# Computed redesign of a minibinder against a LysR-family transcriptional regulator

The target is a LysR-family transcriptional regulator from Pseudomonadota, and the sequence shown may be only one domain of it. Regulators of this family typically bind DNA through an N-terminal helix-turn-helix domain.

Target sequence: MDLKRLKYFCAVVEHGSISKAAQALHISQPPLSKRLQELEEEVGAPLFLRQSGKIEPTPTGFFLYNHAVEVLKNIQNIERETQLFAGRPERSKSG

The site combines a helical surface with a nearby loop. Its helical part comprises V13, E14 and H15, then a longer stretch from P59 to K73 that presents F62, F63, Y65, N66, V69 and E70. Loop residues G16, L49, E56, P57 and T58 complete it. The surface is therefore greasy and aromatic around F62, with acidic residues (E14, E56, E70) and a basic one (K73) around it.

The binder is a 91-residue minibinder that meets this site with its second and third helices and the loop between them.

Starting design: MPEVRTLADVERLGQERYREFDREARRVRAEARAAGRSPAELARALARAAHPHLLEVWRAFRPVARRLGRIDGDWFARRVLRPMFRRIARR

Predicted starting complex, target first:
């Protein structure tokens, strides 16, 4: 399980649509769908309900989303904090 | 003025769904205890019982988030999912 797959998964949950998530991520739908399938295989369970026309999380999907959002936020925080500690000036403006 | 606090309405719906889940959860826990099920088996059964409630709140949240110009899964995870999964984890 890697950060790119989690990011793609979270985007699909948040947009409720593979096409809208792909658009937001600036990729086409086939690679997004492939990454989701790979993630489901790794987890060993479907992450979305098998309903036509709708992207809705399964119980496993909601569980993963609850944790994935926090992981991605923590990675962003670590990146930002490390850049600030290292003295990157373009981002430091608040007191 | 009775202005709609739309995320507040989603939270209120969530609280209603938690109460409904709590009723079902008591039966699920009692059945698991009688059957000697593992903690993992119980957690999965509770997650299945919670799922219709989570879907209802999620379905209500999506158009509210869109209307406010927010696609903010962080709010939903923190305010809806985390409390439900804490309920599932309770002894």
């Amino acid at each position: 399980m890697d950060l790119k797959r989690l990011k793609y998964f979270c985007a699909v949950v948040e947009h409720g649509s593979i096409s809208k998530a792909a658009q937001a991520l600036h990729i086409s739908q086939p690679p997004l769908s492939k990454r989701l399938q790979e993630l489901e295989e790794e987890v060993g369970a479907p992450l979305f309900l098998r309903q036509s026309g709708k992207i809705e999380p399964t119980p496993t999907g909601f569980f993963l989303y609850n944790h994935a959002v926090e992981v991605l936020k923590n990675i962003q925080n670590i990146e930002r904090e490390t850049q600030l500690f290292a003295g990157r000036p373009e981002r430091s403006k608040s007191g | 003025m009775p202005e709609v606090r739309t995320l507040a309405d989603v939270e209120r719906l969530g609280q209603e769904r938690y109460r409904e889940f709590d009723r079902e959860a008591r039966r699920v826990r009692a059945e698991a205890r009688a059957a000697g099920r593992s903690p993992a088996e119980l957690a999965r059964a509770l997650a299945r019982a919670a799922h219709p409630h989570l879907l209802e709140v999620w379905r209500a949240f999506r158009p509210v988030a869109r209307r406010l110009g927010r696609i903010d899964g962080d709010w939903f995870a923190r305010r809806v999912l985390r409390p439900m999964f804490r309920r599932i984890a309770r002894r």

Structures and outcomes alike are computed, from models scored at the interface, and none is measured. Each candidate below is compared with the working design, the best found up to that point.

## 1. H51F and D74R

The first candidate carries two substitutions. In helix 2, H51 lies against target residues L49, T58, P59 and F62 and hydrogen-bonds to the backbone of P57; H51F replaces it with a purely hydrophobic ring. At the start of helix 3, D74 rests on V69 and K73, and D74R reverses its charge.

Predicted affinity falls sharply, and the starting design remains the working design. The model no longer settles on a reliable docked arrangement, so no new contacts can be read. A plausible contributor is the placing of a positive arginine near the target's K73, though the pair cannot be separated.

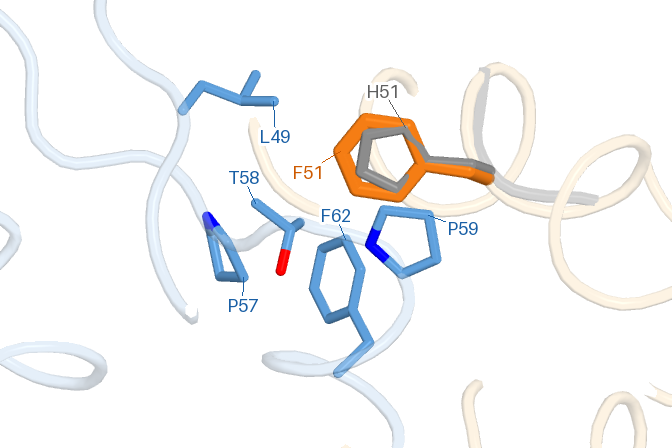
The H51F substitution laid onto the earlier design's pose, with the old side chain in gray, the new one in orange and target residues L49, P57, T58, P59 and F62 in blue. Each close-up shows one of several predicted models, with close polar atoms joined by dashes; the description keeps to bonds found in a majority of the models.

## 2. G73Y and L81F

Both substitutions lie in helix 3. G73 makes a hydrogen bond from its own backbone to the target's Y65, and G73Y adds a large aromatic side chain there. L81 sits against F62, Y65 and N66, and L81F enlarges it.

The candidate comes out far behind in the prediction, and the working design is unchanged. Again the binder has no dependable predicted placement. Added bulk at two close-fitting positions may be the difficulty, but which one matters more is unresolved.

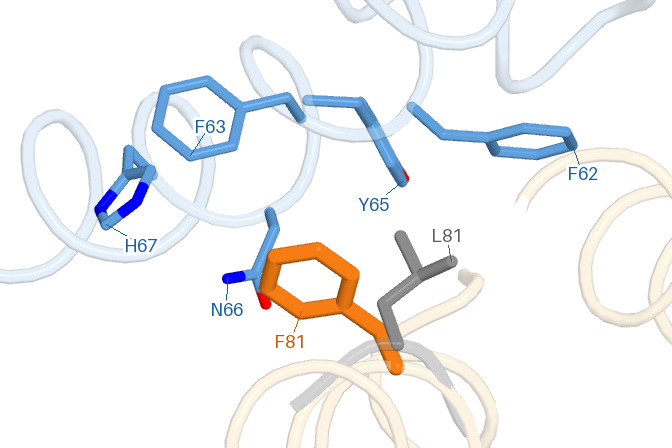
The L81F substitution laid onto the earlier design's pose, near target residues F62, F63, Y65, N66 and H67.

## 3. A77S and R82N

Two further helix 3 positions change. A77 touches V69 of the target, and A77S adds a small hydroxyl. R82 forms a salt bridge with E70, and R82N exchanges that long charged side chain for a short neutral amide.

Predicted affinity increases, and both substitutions are carried forward. S77 and N82 now each hydrogen-bond to N66. Elsewhere, the binder's W58 moves from P57 towards E14 and Y65, while G73 loses its backbone hydrogen bond and F76 its contact with F62. Small polar groups probably suit the polar side chain of N66, enough to offset the lost salt bridge.

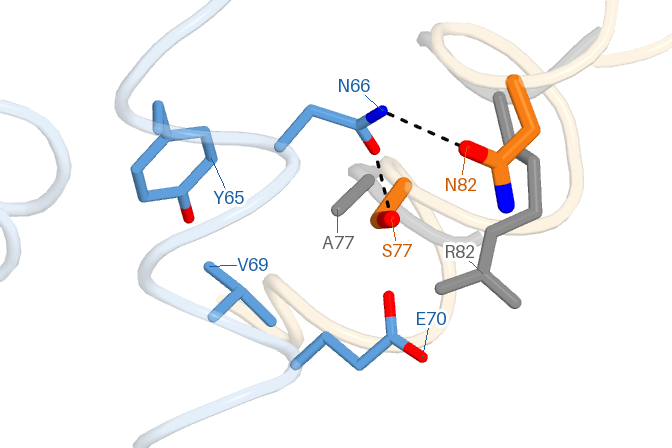
The A77S and R82N substitutions beside target residues Y65, N66, V69 and E70.

## 4. G73M and L81E

In the new working design, G73 only grazes E14, Y65 and V69; G73M gives it a long, flexible hydrophobic side chain. L81 still rests on F62, Y65 and N66, and L81E makes it acidic.

The pair is predicted to be strongly harmful, so neither substitution is kept. No trustworthy docked structure emerges. A likely factor is the negative charge that L81E brings to a largely aromatic patch, although G73M may contribute.

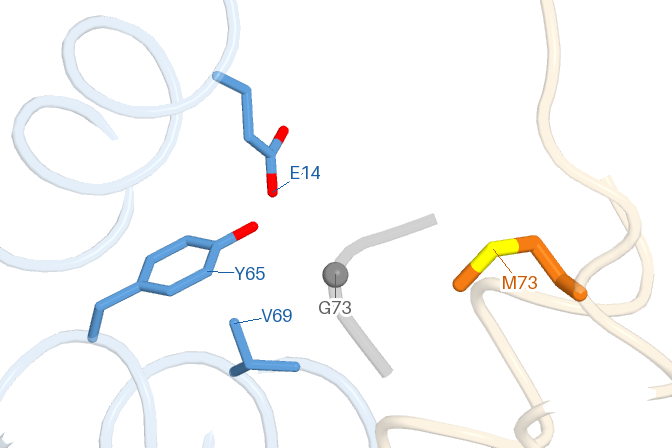
The G73M substitution laid onto the earlier design's pose, near target residues E14, Y65 and V69.

## 5. R62N and F85L

R62, in helix 2, comes only lightly near H15 and G16, and R62N shortens it and removes its charge. F85, towards the end of helix 3, lies against F62, F63 and N66; F85L keeps it hydrophobic but removes the aromatic ring.

Predicted affinity drops by a wide margin, and the working design stands. L85 keeps F63 and N66 but loses F62, N62 makes only slight contact with V13 and E14, and W58 shifts from E14 and Y65 back to E56 and P57. The smaller, non-aromatic side chain probably fills the space beside F62 less well.

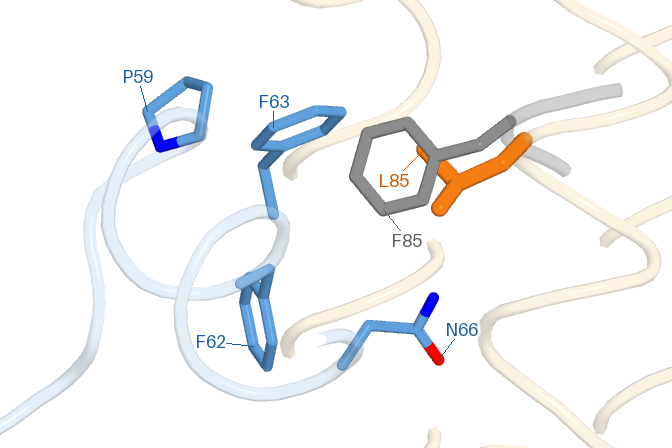
The F85L substitution beside target residues P59, F62, F63 and N66.

## 6. L55E, G73H, D74R and L81I

Four substitutions arrive together. L55, in helix 2, covers L49, E56 and F62, and L55E makes it acidic. G73H adds a ring where glycine makes only slight contact. D74 forms a salt bridge with K73, which D74R replaces with a like charge. L81I keeps a hydrophobic side chain of similar size against F62, Y65 and N66.

The combination is predicted to be highly deleterious, and nothing is carried forward. The binding pose is again uncertain. Electrostatics offer the simplest inference: L55E faces the acidic E56, and D74R faces the basic K73.

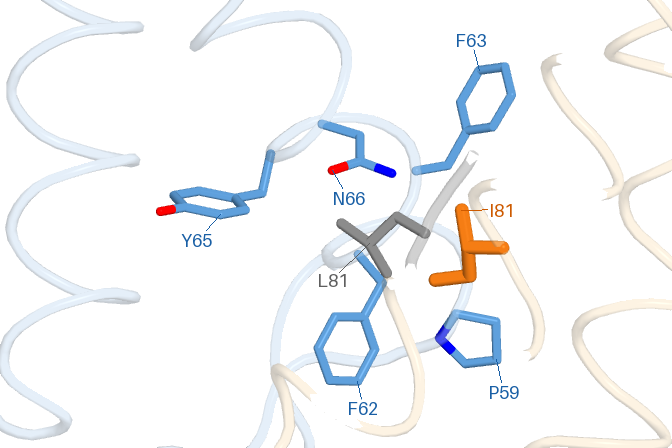
The L81I substitution near target residues P59, F62, F63, Y65 and N66.

## 7. W58I and F85Y

W58, in helix 2, spans V13, E14, F62 and Y65, and W58I replaces its broad aromatic surface with a smaller aliphatic one. F85Y keeps the ring that meets F62, F63 and N66 but adds a hydroxyl.

This candidate falls far behind the working design, which is retained. The model finds no reliable arrangement for it. The loss of tryptophan's large surface is a reasonable suspect, but the added hydroxyl at position 85 cannot be excluded.

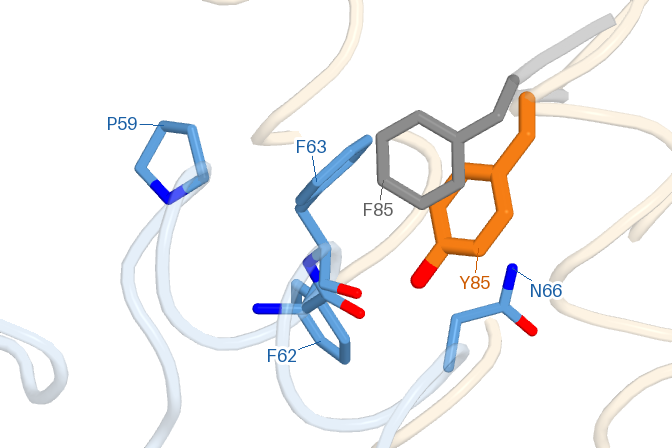
The F85Y substitution laid onto the earlier design's pose, near target residues P59, F62, F63 and N66.

## 8. L54W and G73R

L54, in helix 2, touches F62, and L54W enlarges it. G73R places a long, positively charged side chain where glycine only brushes E14, Y65 and V69.

Predicted affinity decreases greatly, and the working design is kept. Yet the new residues gain contacts: W54 reaches P59 as well as F62, while R73 forms a salt bridge with E14 and lies against Y65 and V69. Meanwhile W58 loses Y65, and D74 leaves K73 and comes near the like-charged E70. The new bulk may disturb these neighbours, at a cost the added contacts do not repay.

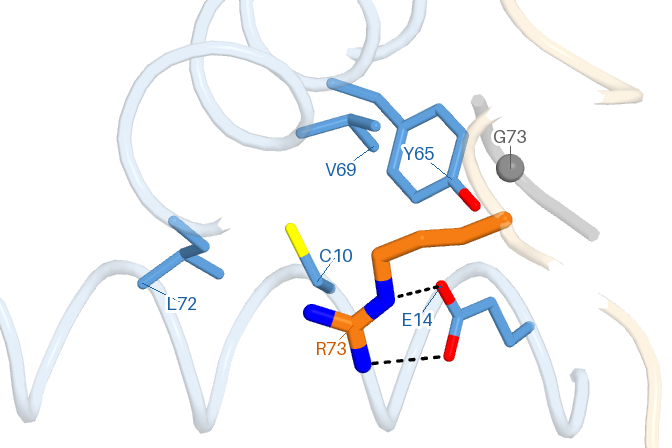
The G73R substitution beside target residues C10, E14, Y65, V69 and L72.

## 9. R66H and G73Y

R66, in helix 2, has no lasting contact with the target, and R66H gives it a smaller ring. G73Y returns, now in a different background, where glycine makes only faint contact with the target.

The result is a large predicted loss, and neither substitution is adopted. H66 remains without a steady partner. Y73 hydrogen-bonds to the backbone of E14 and rests on E14 and Y65, but W58 gives up those same two residues and I71 leaves E14. The tyrosine seems to take over surface that other side chains were using.

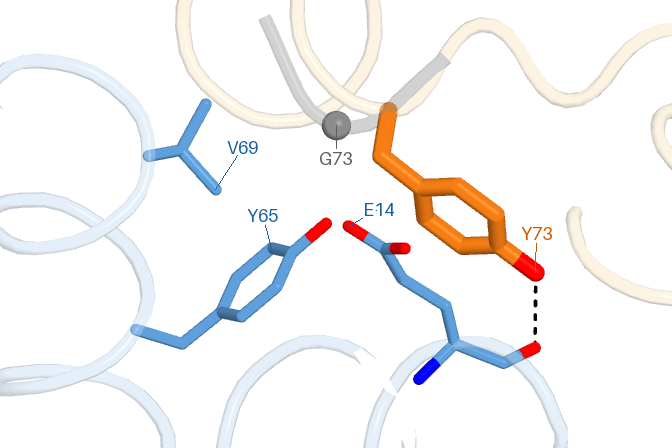
The G73Y substitution beside target residues E14, Y65 and V69.

## 10. L55Y, G73M, S77Q and F85D

L55Y puts a larger, partly polar ring against L49, E56 and F62. G73M again fills the glycine position. S77Q lengthens the side chain that hydrogen-bonds to N66, and F85D places an acid where phenylalanine meets F62, F63 and N66.

The set is predicted to be severely harmful, leaving the working design in place. No dependable pose is found. Exchanging an aromatic ring for a charge beside two target phenylalanines is a probable cause, though three other substitutions accompany it.

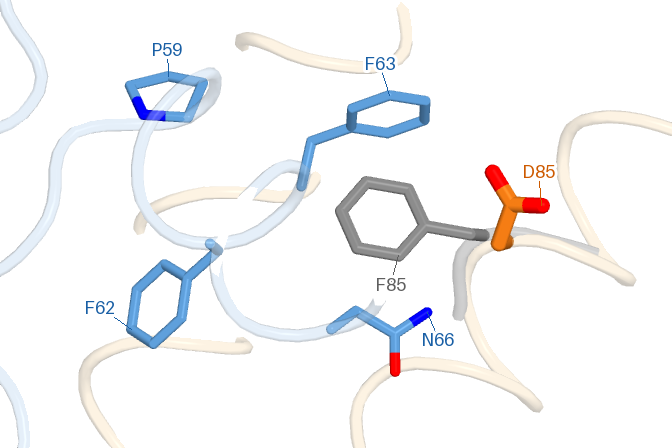
The F85D substitution laid onto the earlier design's pose, near target residues P59, F62, F63 and N66.

## 11. M1P, R44E, D74V and L81G

M1, in the N-terminal loop, and R44, in helix 2, have no steady contact with the target; M1P and R44E change them. D74V replaces the acid paired with K73 by a small hydrophobic residue. L81G removes the side chain that covers F62, Y65 and N66.

The combination comes out ahead in the prediction, and all four substitutions enter the working design. V74 rests on both V69 and K73, whereas G81 keeps only slight contact with N66. Around them, R62 hydrogen-bonds to the backbone of E14, F76 regains F62, and S77 adds a hydrogen bond to the backbone of N66. Valine's match with V69 may help, but the four contributions cannot be divided.

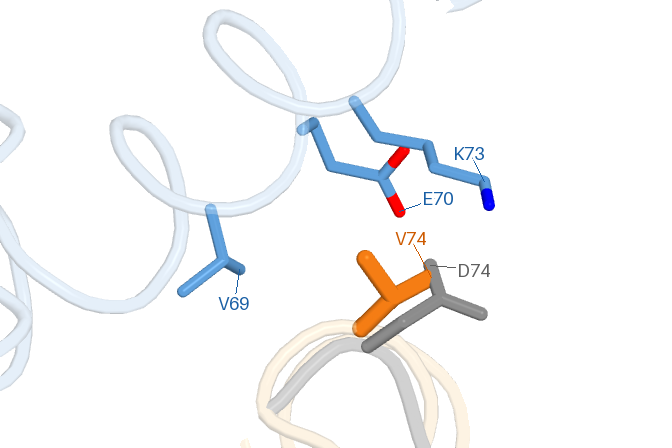
The D74V substitution beside target residues V69, E70 and K73.

## 12. R59T and R66K

R59, in helix 2, forms a salt bridge with E56, and R59T replaces it with a short, neutral side chain. R66K preserves the positive charge at a position without steady target contact.

Predicted affinity falls clearly, and the working design is unchanged. T59 touches nothing consistently, K66 is equally idle, and F76 loses F62. The missing charge pair with E56 is the most direct explanation.

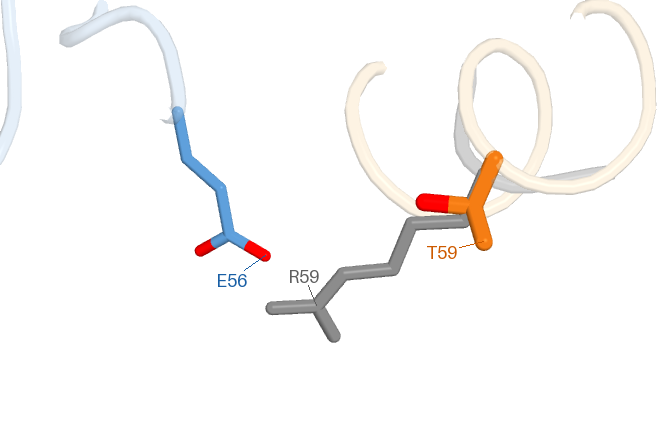
The R59T substitution beside target residue E56.

## 13. L55I, R62K, I71P and V74A

L55 now lies against E56 and F62, and L55I changes only its branching. R62 hydrogen-bonds to the backbone of E14 and H15; R62K keeps the charge. I71, in the loop between the helices, covers E14, and I71P makes it a proline. V74A trims the side chain resting on V69 and K73.

The candidate is predicted to be far worse, and none of it is retained. I55 keeps its partners, but K62, P71 and A74 all make only slight contact. Several small losses of contact probably add up.

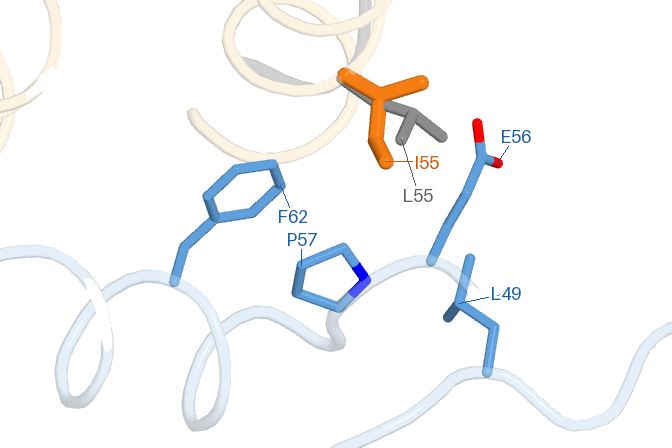
The L55I substitution beside target residues L49, E56, P57 and F62.

## 14. L55F, W58K, F76Q and N82E

L55F enlarges the side chain against E56 and F62. W58K replaces the tryptophan spanning V13, E14, F62 and Y65 with a charged chain. F76Q makes the residue that meets F62 polar, and N82E turns the hydrogen-bonding partner of N66 into an acid.

Predicted affinity collapses, and the working design remains. The model offers no confident placement. Losing two aromatic residues from the surface around F62 is a likely contributor.

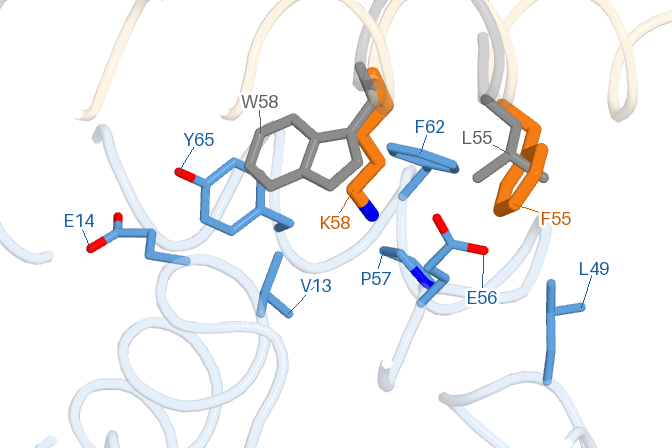
The W58K and L55F substitutions laid onto the earlier design's pose, near target residues V13, E14, L49, E56, P57, F62 and Y65.

## 15. L55H and R78A

L55H introduces a polar ring against E56 and F62. R78, in helix 3, forms a salt bridge with E70, and R78A removes it.

The pair is predicted to be strongly deleterious, and the working design stays. H55 keeps both neighbours and gains a hydrogen bond to E56, but A78 has no steady contact, H51 leaves L49 and F76 leaves F62. The lost charge pair with E70 may outweigh the added hydrogen bond.

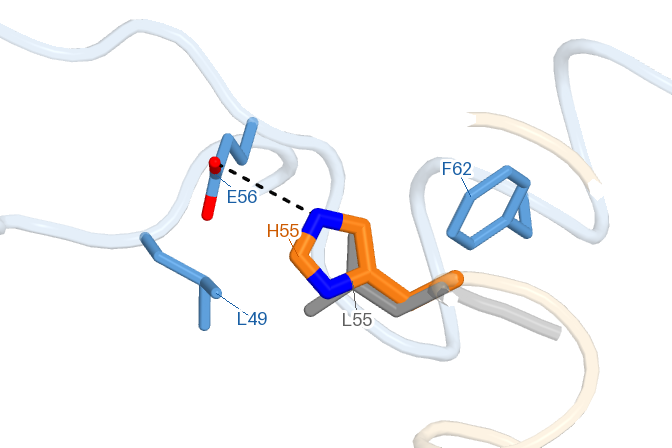
The L55H substitution beside target residues L49, E56 and F62.

## 16. L55I and I71Y

L55I is tried again against E56 and F62, this time with I71Y, which puts a polar aromatic residue where isoleucine covers E14.

The candidate lands plainly behind the working design, which is kept. I55 holds the same neighbours, and Y71 still covers E14 while adding a hydrogen bond to its backbone. R62, however, loses its own hydrogen bond there. This exchange may cancel the gain, but the contacts do not fully explain the decline.

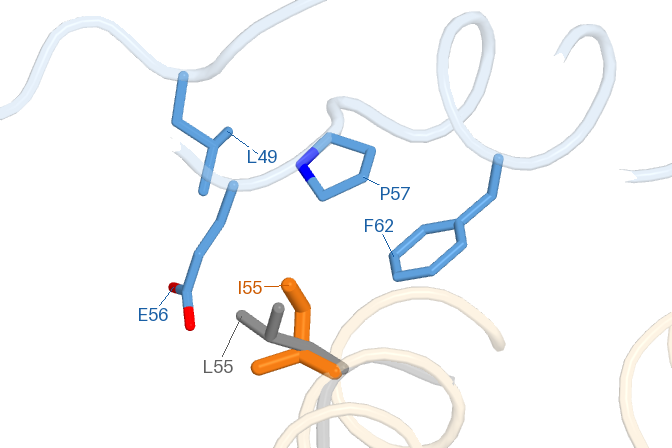
The L55I substitution beside target residues L49, E56, P57 and F62.

## The final design

The best design overall is the one reached with candidate 11. It differs from the start by M1P, R44E, D74V, A77S, L81G and R82N, and its predicted affinity is far higher than that of the starting design.

Final design: PPEVRTLADVERLGQERYREFDREARRVRAEARAAGRSPAELAEALARAAHPHLLEVWRAFRPVARRLGRIDGVWFSRRVGNPMFRRIARR

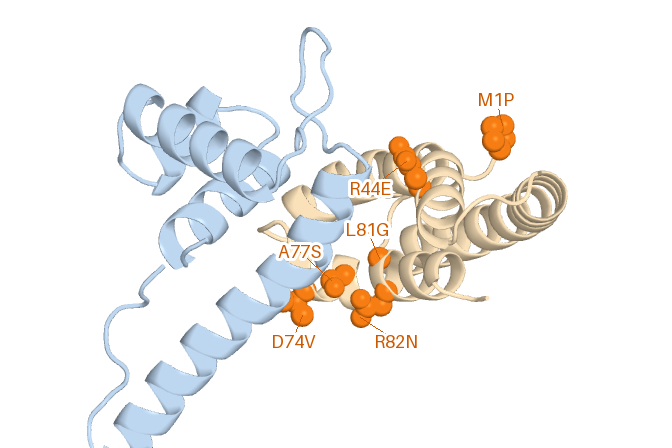
The whole final complex, with the target in pale blue, the binder in pale orange and the side chains that differ from the start as orange spheres.

## What this target wants from a binder

The predictions favor a hydrophobic, largely aromatic core around the target's F62. In the final design L54, L55, W58, F76 and F85 all meet it. Every candidate that alters W58 or F85 fares far worse, whether the replacement is aliphatic, polar or charged, so keeping both aromatics is the safer choice, although each change came with others. No replacement at L55 succeeds either; even isoleucine, which keeps the contacts, appears only in losing combinations.

Around this core, charge should complement the target. R59 faces E56 and R78 faces E70, and the candidates that remove these arginines lose predicted affinity. R62 is best left able to reach the backbone of E14 and H15. Near K73, arginine at position 74 appears only in failing candidates, while valine belongs to a successful one.

N66 favors short polar partners: S77 and N82 arrive together in a gain, and the longer S77Q and the acidic N82E occur only in losing sets.

Two positions call for restraint. At G73, every larger side chain tried accompanies a large predicted loss, even when it gains contacts, so glycine is the prudent choice. At position 81, glycine is tolerated within a winning set, so a side chain there does not appear essential. More broadly, a new contact is worth having only if it leaves its neighbours' contacts intact.